Q: The target is a DUF3168 domain-containing protein from Sphingomonadales. The site spans strands and a neighboring helix, where arginines and aspartates lie among tyrosines and small nonpolar residues. How can a minibinder cover the oily patches while accommodating both kinds of charge?

Target sequence: MLADAIFQRLSGYAGLSALVGSRIYPSRAADGAGTPYVVHSEAAPIDQVPDLDGVGDLVEVRVQVDAWAETAITARQVGDQVRAALDDFTGTVGGVAIAHVTIAGGFDDYDADVSPILYRRTTDFTVTMNV

Starting minibinder: MKMYEYQVISDEINEGYILLPDENITEDELTEEILKDMKDANGIDYSNVEYDLEILAVKDVDEEGRILPSPR

Backbone model:
């Protein structure tokens, strides 16, 4: 499952775990989660990329990773480590053969409707994997 | 320190903010910093693309980037 693979890659990346510890969540943060933390979401596979040798298909999945923190600088630092962990990554992790990961976009914002204000650095990735 | 909230408008709208020191900065220098940040952080290069840049807000922030209360 790609979500488990993303979790394994992120949680195993020392630069990220130094900032967020084990606070890496699929879909939504746990109730009462401390900051900083990371949330990752995976879209359903949409596109298949042809494989010239005819063995195994490649699929592309969009993955969004949100870095949340109580300061804008911390949110950026966490998001930068997410990008370092995933950008241009290749390998087998969590039983998933990841062929390539590229950054597809991103943004910075904040949620002023909560106290303290939470800041977010979001990165969108395109993950190409063998199925 | 200042937080500049912006939109870069082209084929798509990309939004964000950038944190810069409390120093005089020209509009051209601010644009350079924003475009550099978009390229370095998000891999989005505007050098051969028509775009429009809007600054949506400028806020005072502390050294860690926390938005400071309004002076009123």

A: Each substitution in the binder tests that balance. All structures and outcomes here are computed, and none has been checked by experiment.

Q: What does Y17R + D37E do? In the binder's second strand, Y17 lies against target A72, D108, D109 and Y110. In its helix, D37 forms a salt bridge with target R76, close to the like-charged D108.

A: Predicted binding is far weaker, and no reliable binding pose emerges. Losing the aromatic ring may remove important packing, but either substitution could be responsible.

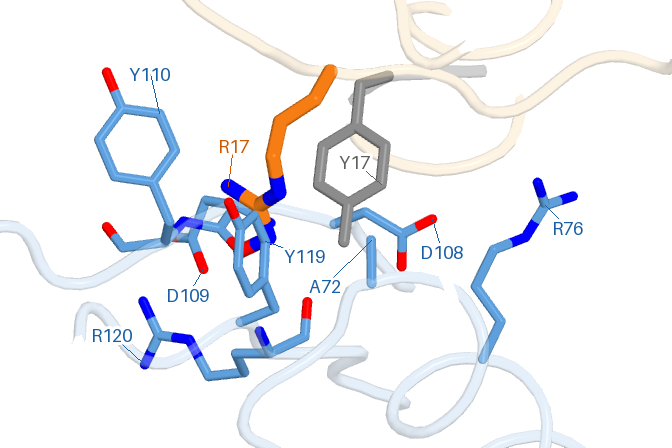
Y17R near target A72, D108, D109 and Y110, with the old side chain gray, the new one orange and target residues blue. Only one of the repeated predictions is pictured each time, with dashes for its possible hydrogen bonds; the text follows the consensus of the predictions, so the two can differ.

Q: And I67S? This loop isoleucine rests on target Y110 and Y119, and its backbone hydrogen-bonds to Y119.

A: The variant ranks far below the starting design and has no dependable pose. Serine is probably too small and polar to cover the two rings.

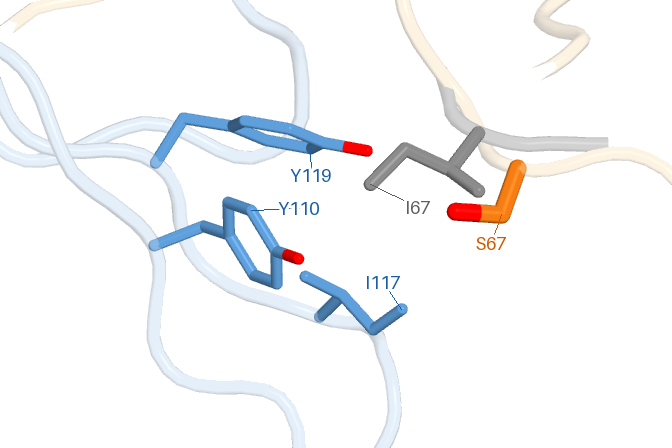
I67S beside target Y110, I117 and Y119.

Q: L19, in the second strand, touches target I73. What happens with L19T?

A: Computed binding drops sharply, leaving the binder's placement uncertain. Threonine is shorter and more polar, so it likely makes a poor partner for isoleucine.

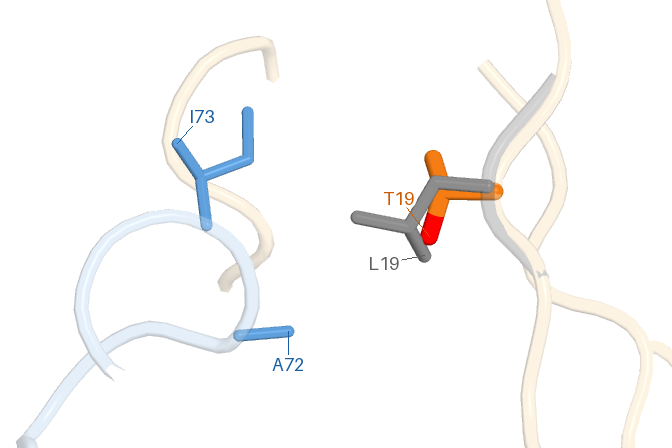
L19T overlaid on the earlier pose, with target A72 and I73.

Q: What about E64L? This loop glutamate lies against target T71, and its backbone hydrogen-bonds to T71 and I73.

A: The ranking is essentially unchanged, so the starting design stays. L64 still touches T71 and now bonds to the backbones of target A72 and I73, while binder M3 loses contact with target Y119. The charge at position 64 seems dispensable.

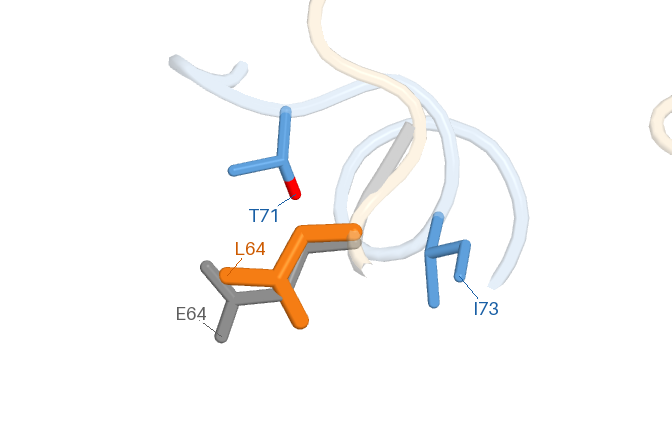
E64L next to target T71 and I73.

Q: Suppose the variant is L19K + E64L, changing both the leucine on target I73 and the glutamate on target T71.

A: It ranks much lower, with no trustworthy pose. Since E64L alone is neutral, L19K is the likely cause. Lysine, like threonine, puts a polar group where I73 appears to need hydrocarbon.

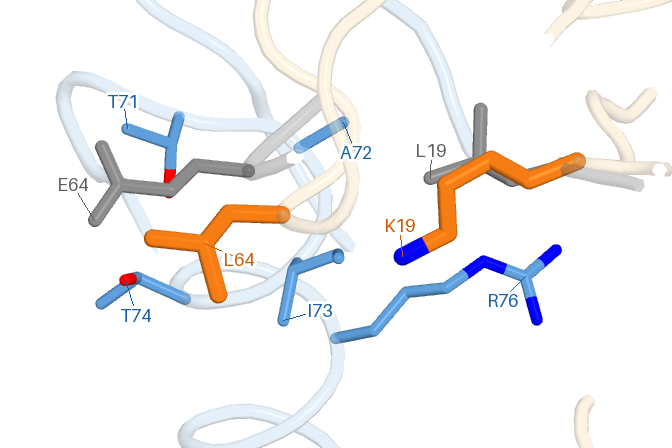
L19K + E64L overlaid on the earlier pose, with target T71, A72, I73 and R76.

Q: How does Y17W fare, replacing the tyrosine that meets target A72, D108, D109 and Y110?

A: Predicted binding is far stronger, making this the best design so far. W17 gives up Y110 but keeps the other three contacts. Its backbone hydrogen-bonds to target R76 and D108, and its side chain to the backbone of D109. The indole offers both a broad face and an NH donor, which plausibly seats this strand more firmly.

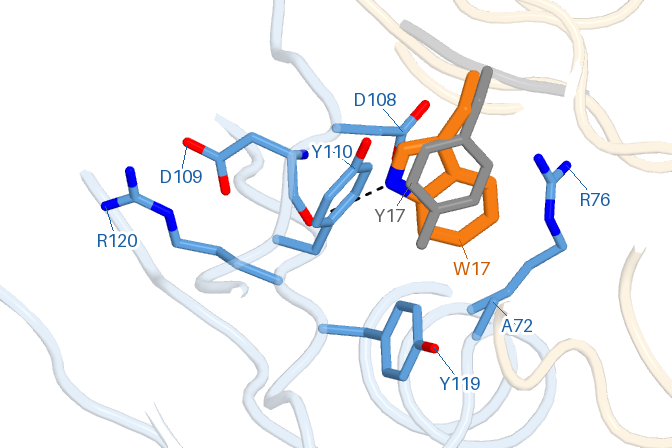
Y17W among target A72, R76, D108, D109 and Y110.

Q: With W17 in place, what of E5Y + N42Q? E5, in the first strand, touches and hydrogen-bonds to target Y110. N42, in the helix, lies over target G105 and G106 and shares a backbone hydrogen bond with G105.

A: Computed binding goes down steeply. Y5 still touches Y110 but bonds to target D109 instead, and binder K59 also loses its bond to Y110. Q42 keeps only G106. W17 gains contact with target A75, but the losses at either site may outweigh that.

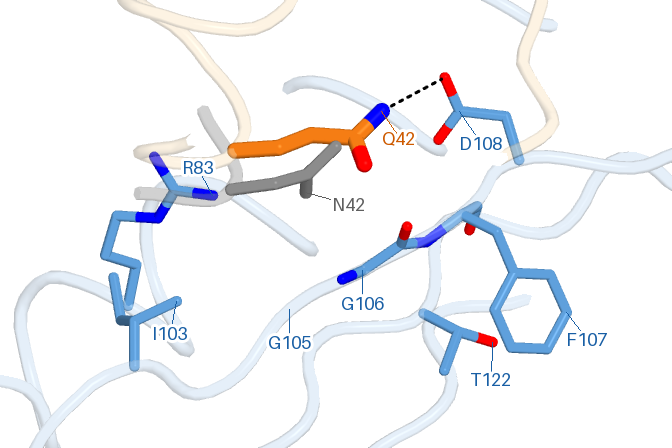
N42Q near target R83, G105, G106 and D108.

Q: Consider N42D + Y46L. N42 sits on those same target glycines, while Y46, in a loop, has no lasting target contact.

A: This variant ranks higher, and both substitutions are carried forward. D42 retains the glycine contacts and adds a salt bridge to target R121, although binder L19 loses a contact with target A72. L46 stays clear of the target. The new charge pair is a plausible explanation, but an indirect contribution from L46 cannot be excluded.

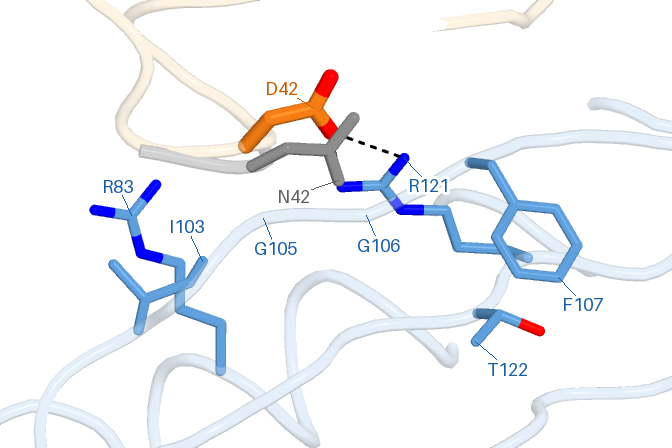
N42D with target G105, G106 and R121.

Q: What comes of E5W + D40E? E5 bonds to target Y110, and the backbone of D40, in the helix, bonds to target R83.

A: Predicted binding is much weaker than for the best design so far. W5 spreads over target D108, D109 and Y110 without the hydrogen bond, and E40 makes no stable contact. Binder W17 and A41 lose their backbone bonds to target R76 and R121, and D42 packs less well at G105. The bulky ring may displace the interface, though the two effects are not separated.

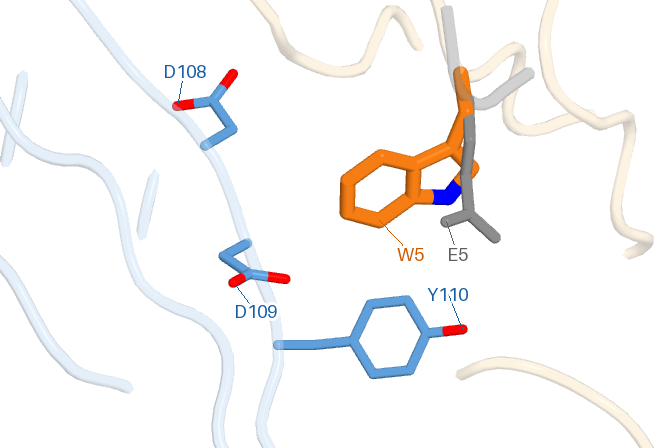
E5W beside target D108, D109 and Y110.

Q: Does E64Q matter, given the glutamate's contact with target T71 and its backbone bonds to T71 and I73?

A: Computed binding holds level, and E64 stays. Q64 preserves all those contacts. As with leucine, this suggests that the backbone does most of the work here.

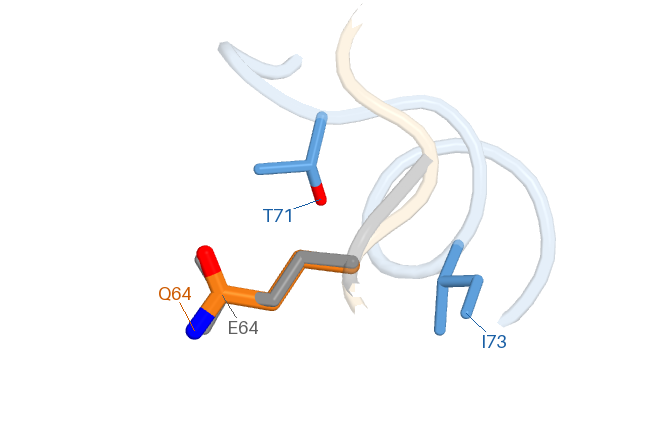
E64Q alongside target T71 and I73.

Q: And D37Y? The aspartate pairs with target R76 while sitting near the negative charge of target D108.

A: Computed binding goes up, giving a new best design so far. Y37 lies against R76 and D108 and hydrogen-bonds to both, as well as to target R121. Binder W17 regains its bond to the target D109 backbone, while D40 loses its bond to target R83. A neutral ring with a hydroxyl can engage either charge, which probably repays the lost salt bridge and relieves repulsion.

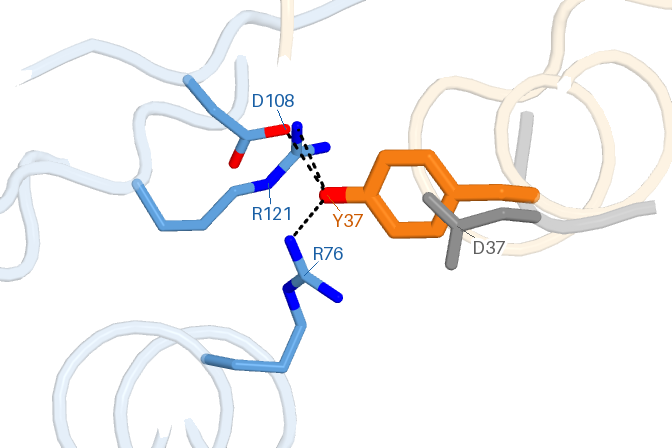
D37Y among target R76, D108 and R121.

Q: E63, in a loop, only grazes target I73. What does E63D do?

A: The rank hardly moves, and the substitution is not kept. D63 is just as marginal to the interface, so shortening the side chain presumably costs little.

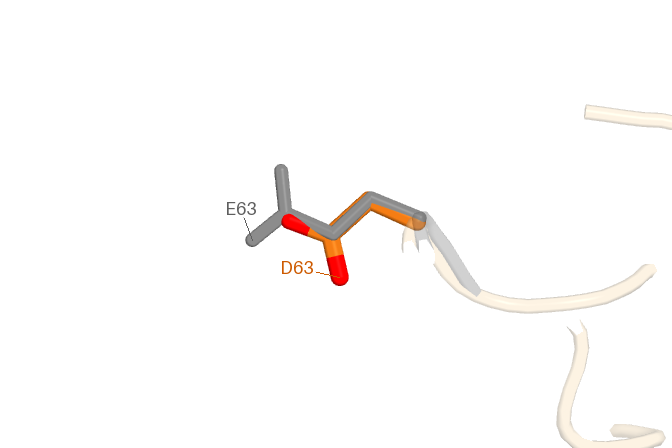
E63D, with no target residue near enough to draw.

Q: How about E15D + D42E? E15, in the second strand, shares a backbone hydrogen bond with target D108. D42 covers target G105 and G106 and pairs with R121.

A: The variant falls far down the ranking. D15 keeps its backbone bond. E42 stays on the glycines but loses the salt bridge and brings its charge near D108. Binder W17 also loses contact with target Y119, and A41 its bond to R121. The extra methylene at position 42 may misplace the carboxylate, though E15D could contribute.

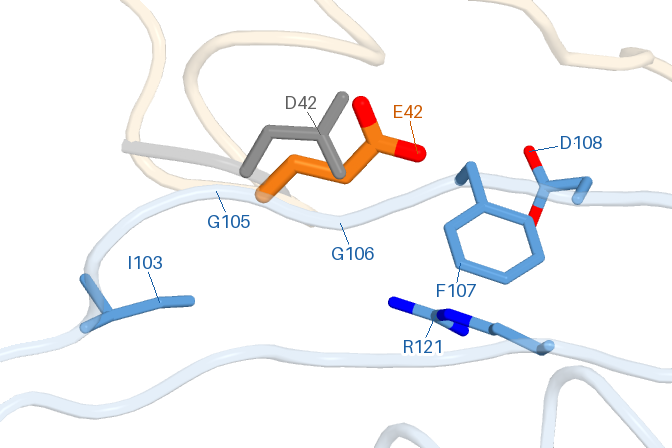
D42E near target G105, G106, D108 and R121.

Q: What happens with I67Y, at the isoleucine resting on target Y110 and Y119?

A: Predicted binding weakens greatly. The binder adopts a different pose, with Y67 against target D80. The original spot may be unable to accommodate a rigid, bulky ring.

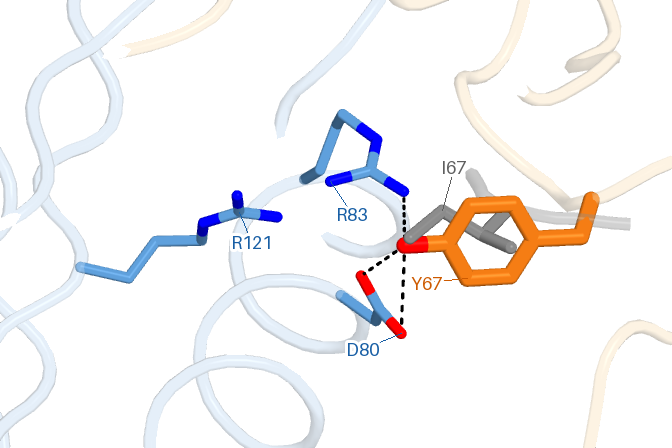
I67Y with target D80, R83 and R121, the earlier binder overlaid on the variant's pose.

Q: M3, in the first strand, also lies on target Y110 and Y119. What is the effect of M3D?

A: It ranks far lower, and no convincing pose is found. Aspartate likely removes nonpolar packing and places a charge against the rings, where shedding water is costly.

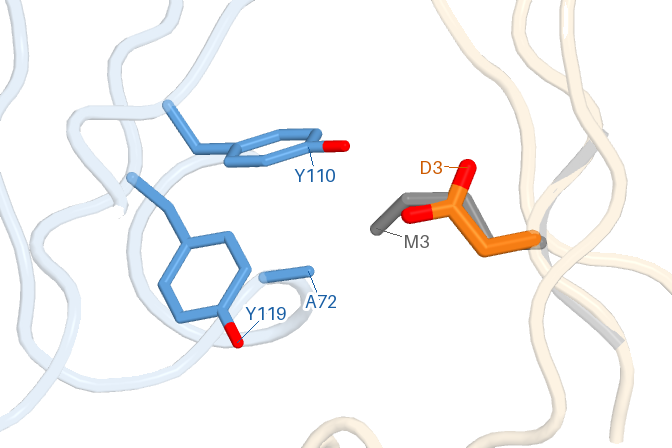
M3D overlaid on the earlier pose, with target A72, Y110 and Y119.

Q: What about E5M, replacing the glutamate that touches and bonds to target Y110?

A: Computed binding goes down by a wide margin. M5 touches Y110 without a hydrogen bond. Binder W17 and Y37 both lose bonds to target R76, and W17 its packing there, although A41 gains a backbone bond to target R83. Tyrosine, tryptophan and methionine at position 5 all forfeit the Y110 bond, suggesting that it helps align the wider interface.

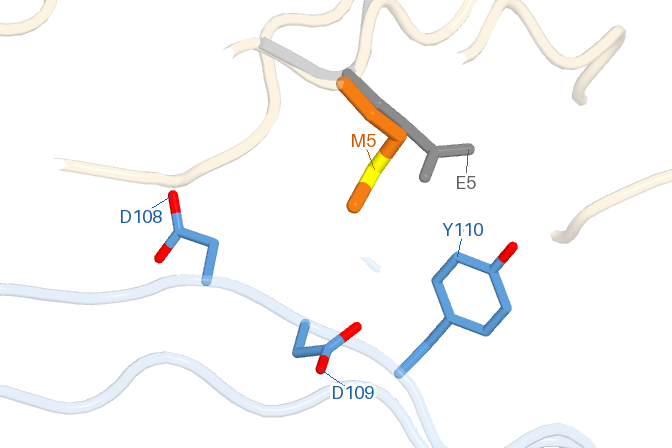
E5M next to target D108, D109 and Y110.

Q: D40 now only brushes target R83 and I103. How does D40L compare?

A: Predicted binding is about the same, so D40 remains. L40 settles against R83, but this contact at the rim apparently adds little.

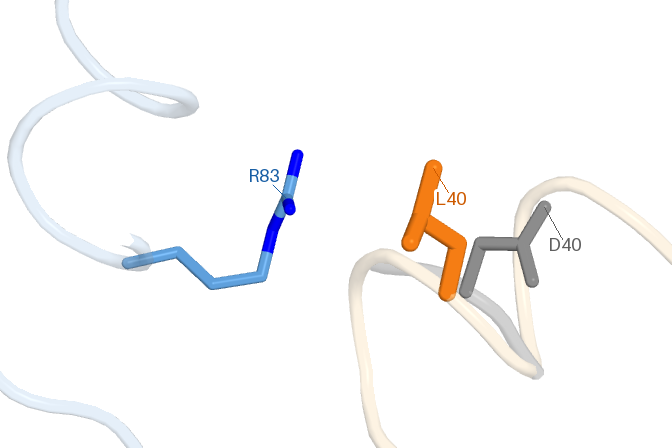
D40L beside target R83.

Q: And I67M, where isoleucine meets target Y110 and Y119 and bonds to Y119 through its backbone?

A: The variant ranks lower, though the drop is smaller than with serine or tyrosine. M67 keeps those contacts and also reaches target I117, so the contacts alone do not explain the loss. Methionine's flexibility may make it a looser fit than branched isoleucine.

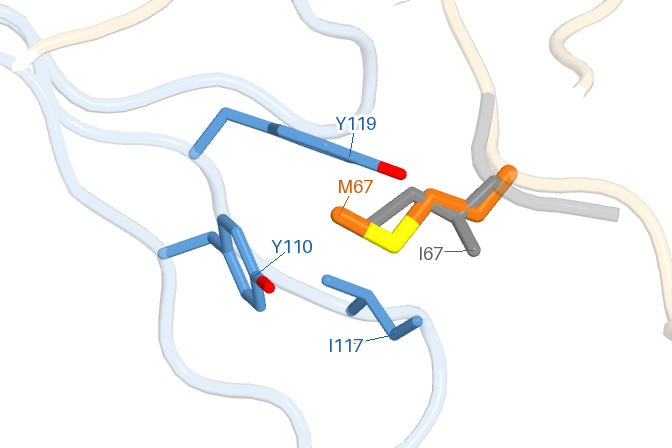
I67M with target Y110, I117 and Y119.

Q: What does A41V + G43Y do? A41, in the helix, bonds to target R121 through its backbone, and G43, in the following loop, scarcely reaches target I103.

A: Computed binding shows no real change, and neither substitution is kept. V41 touches target R83 and no longer bonds to R121. Y43 lies on target I103 and D87 and hydrogen-bonds to D87. The gains and the loss may cancel.

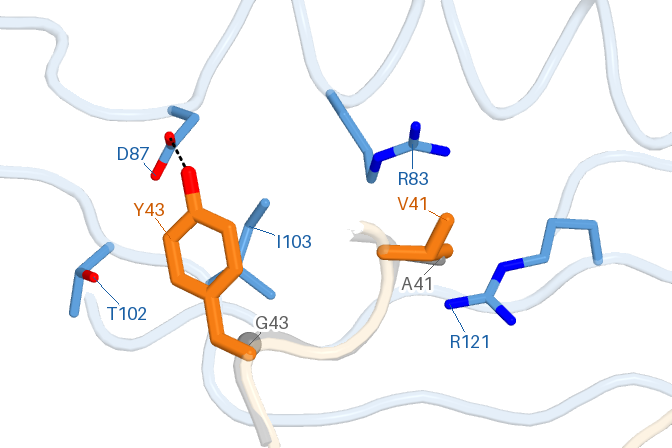
A41V + G43Y near target R83, D87, I103 and R121.

Q: Which design is best overall?

A: The one carrying Y17W + D37Y + N42D + Y46L. It ranks far above the start, and its interface is predicted with confidence.

Final sequence: MKMYEYQVISDEINEGWILLPDENITEDELTEEILKYMKDADGIDLSNVEYDLEILAVKDVDEEGRILPSPR

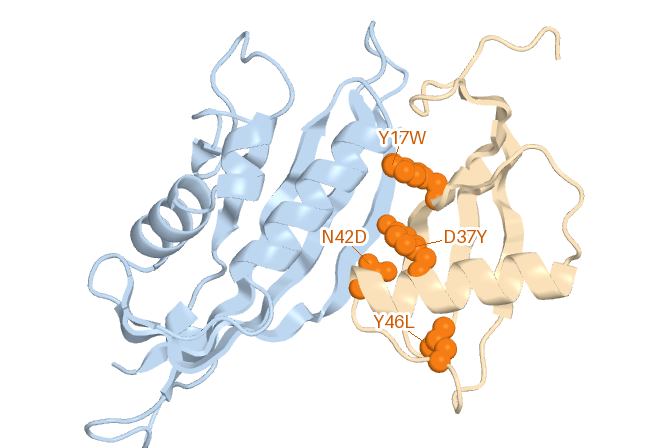
The final complex, with the target pale blue, the binder pale orange and side chains that differ from the start as orange spheres.

Q: What, then, does this target want from a binder?

A: The predictions favor tryptophan at binder position 17, packing across target A72, R76, D108, D109 and Y119 while supplying hydrogen bonds. At the charged cluster of target R76, D108 and R121, they favor a neutral tyrosine at 37. A short acid at 42 appears to suit R121, though that evidence comes from paired substitutions.

They also favor keeping well-fitted nonpolar side chains, with binder M3 and I67 on target Y110 and Y119, and L19 on target I73. Binder E5 is best left to hydrogen-bond with Y110. Binder positions 15 and 64 bond through their backbones, and 40, 63 and 64 tolerate some change.

The predictions argue against polar or charged replacements at 3, 19 and 67, an aromatic ring at 67, and nonpolar or aromatic replacements at 5. Extra contacts at the rim bring no computed gain in these variants.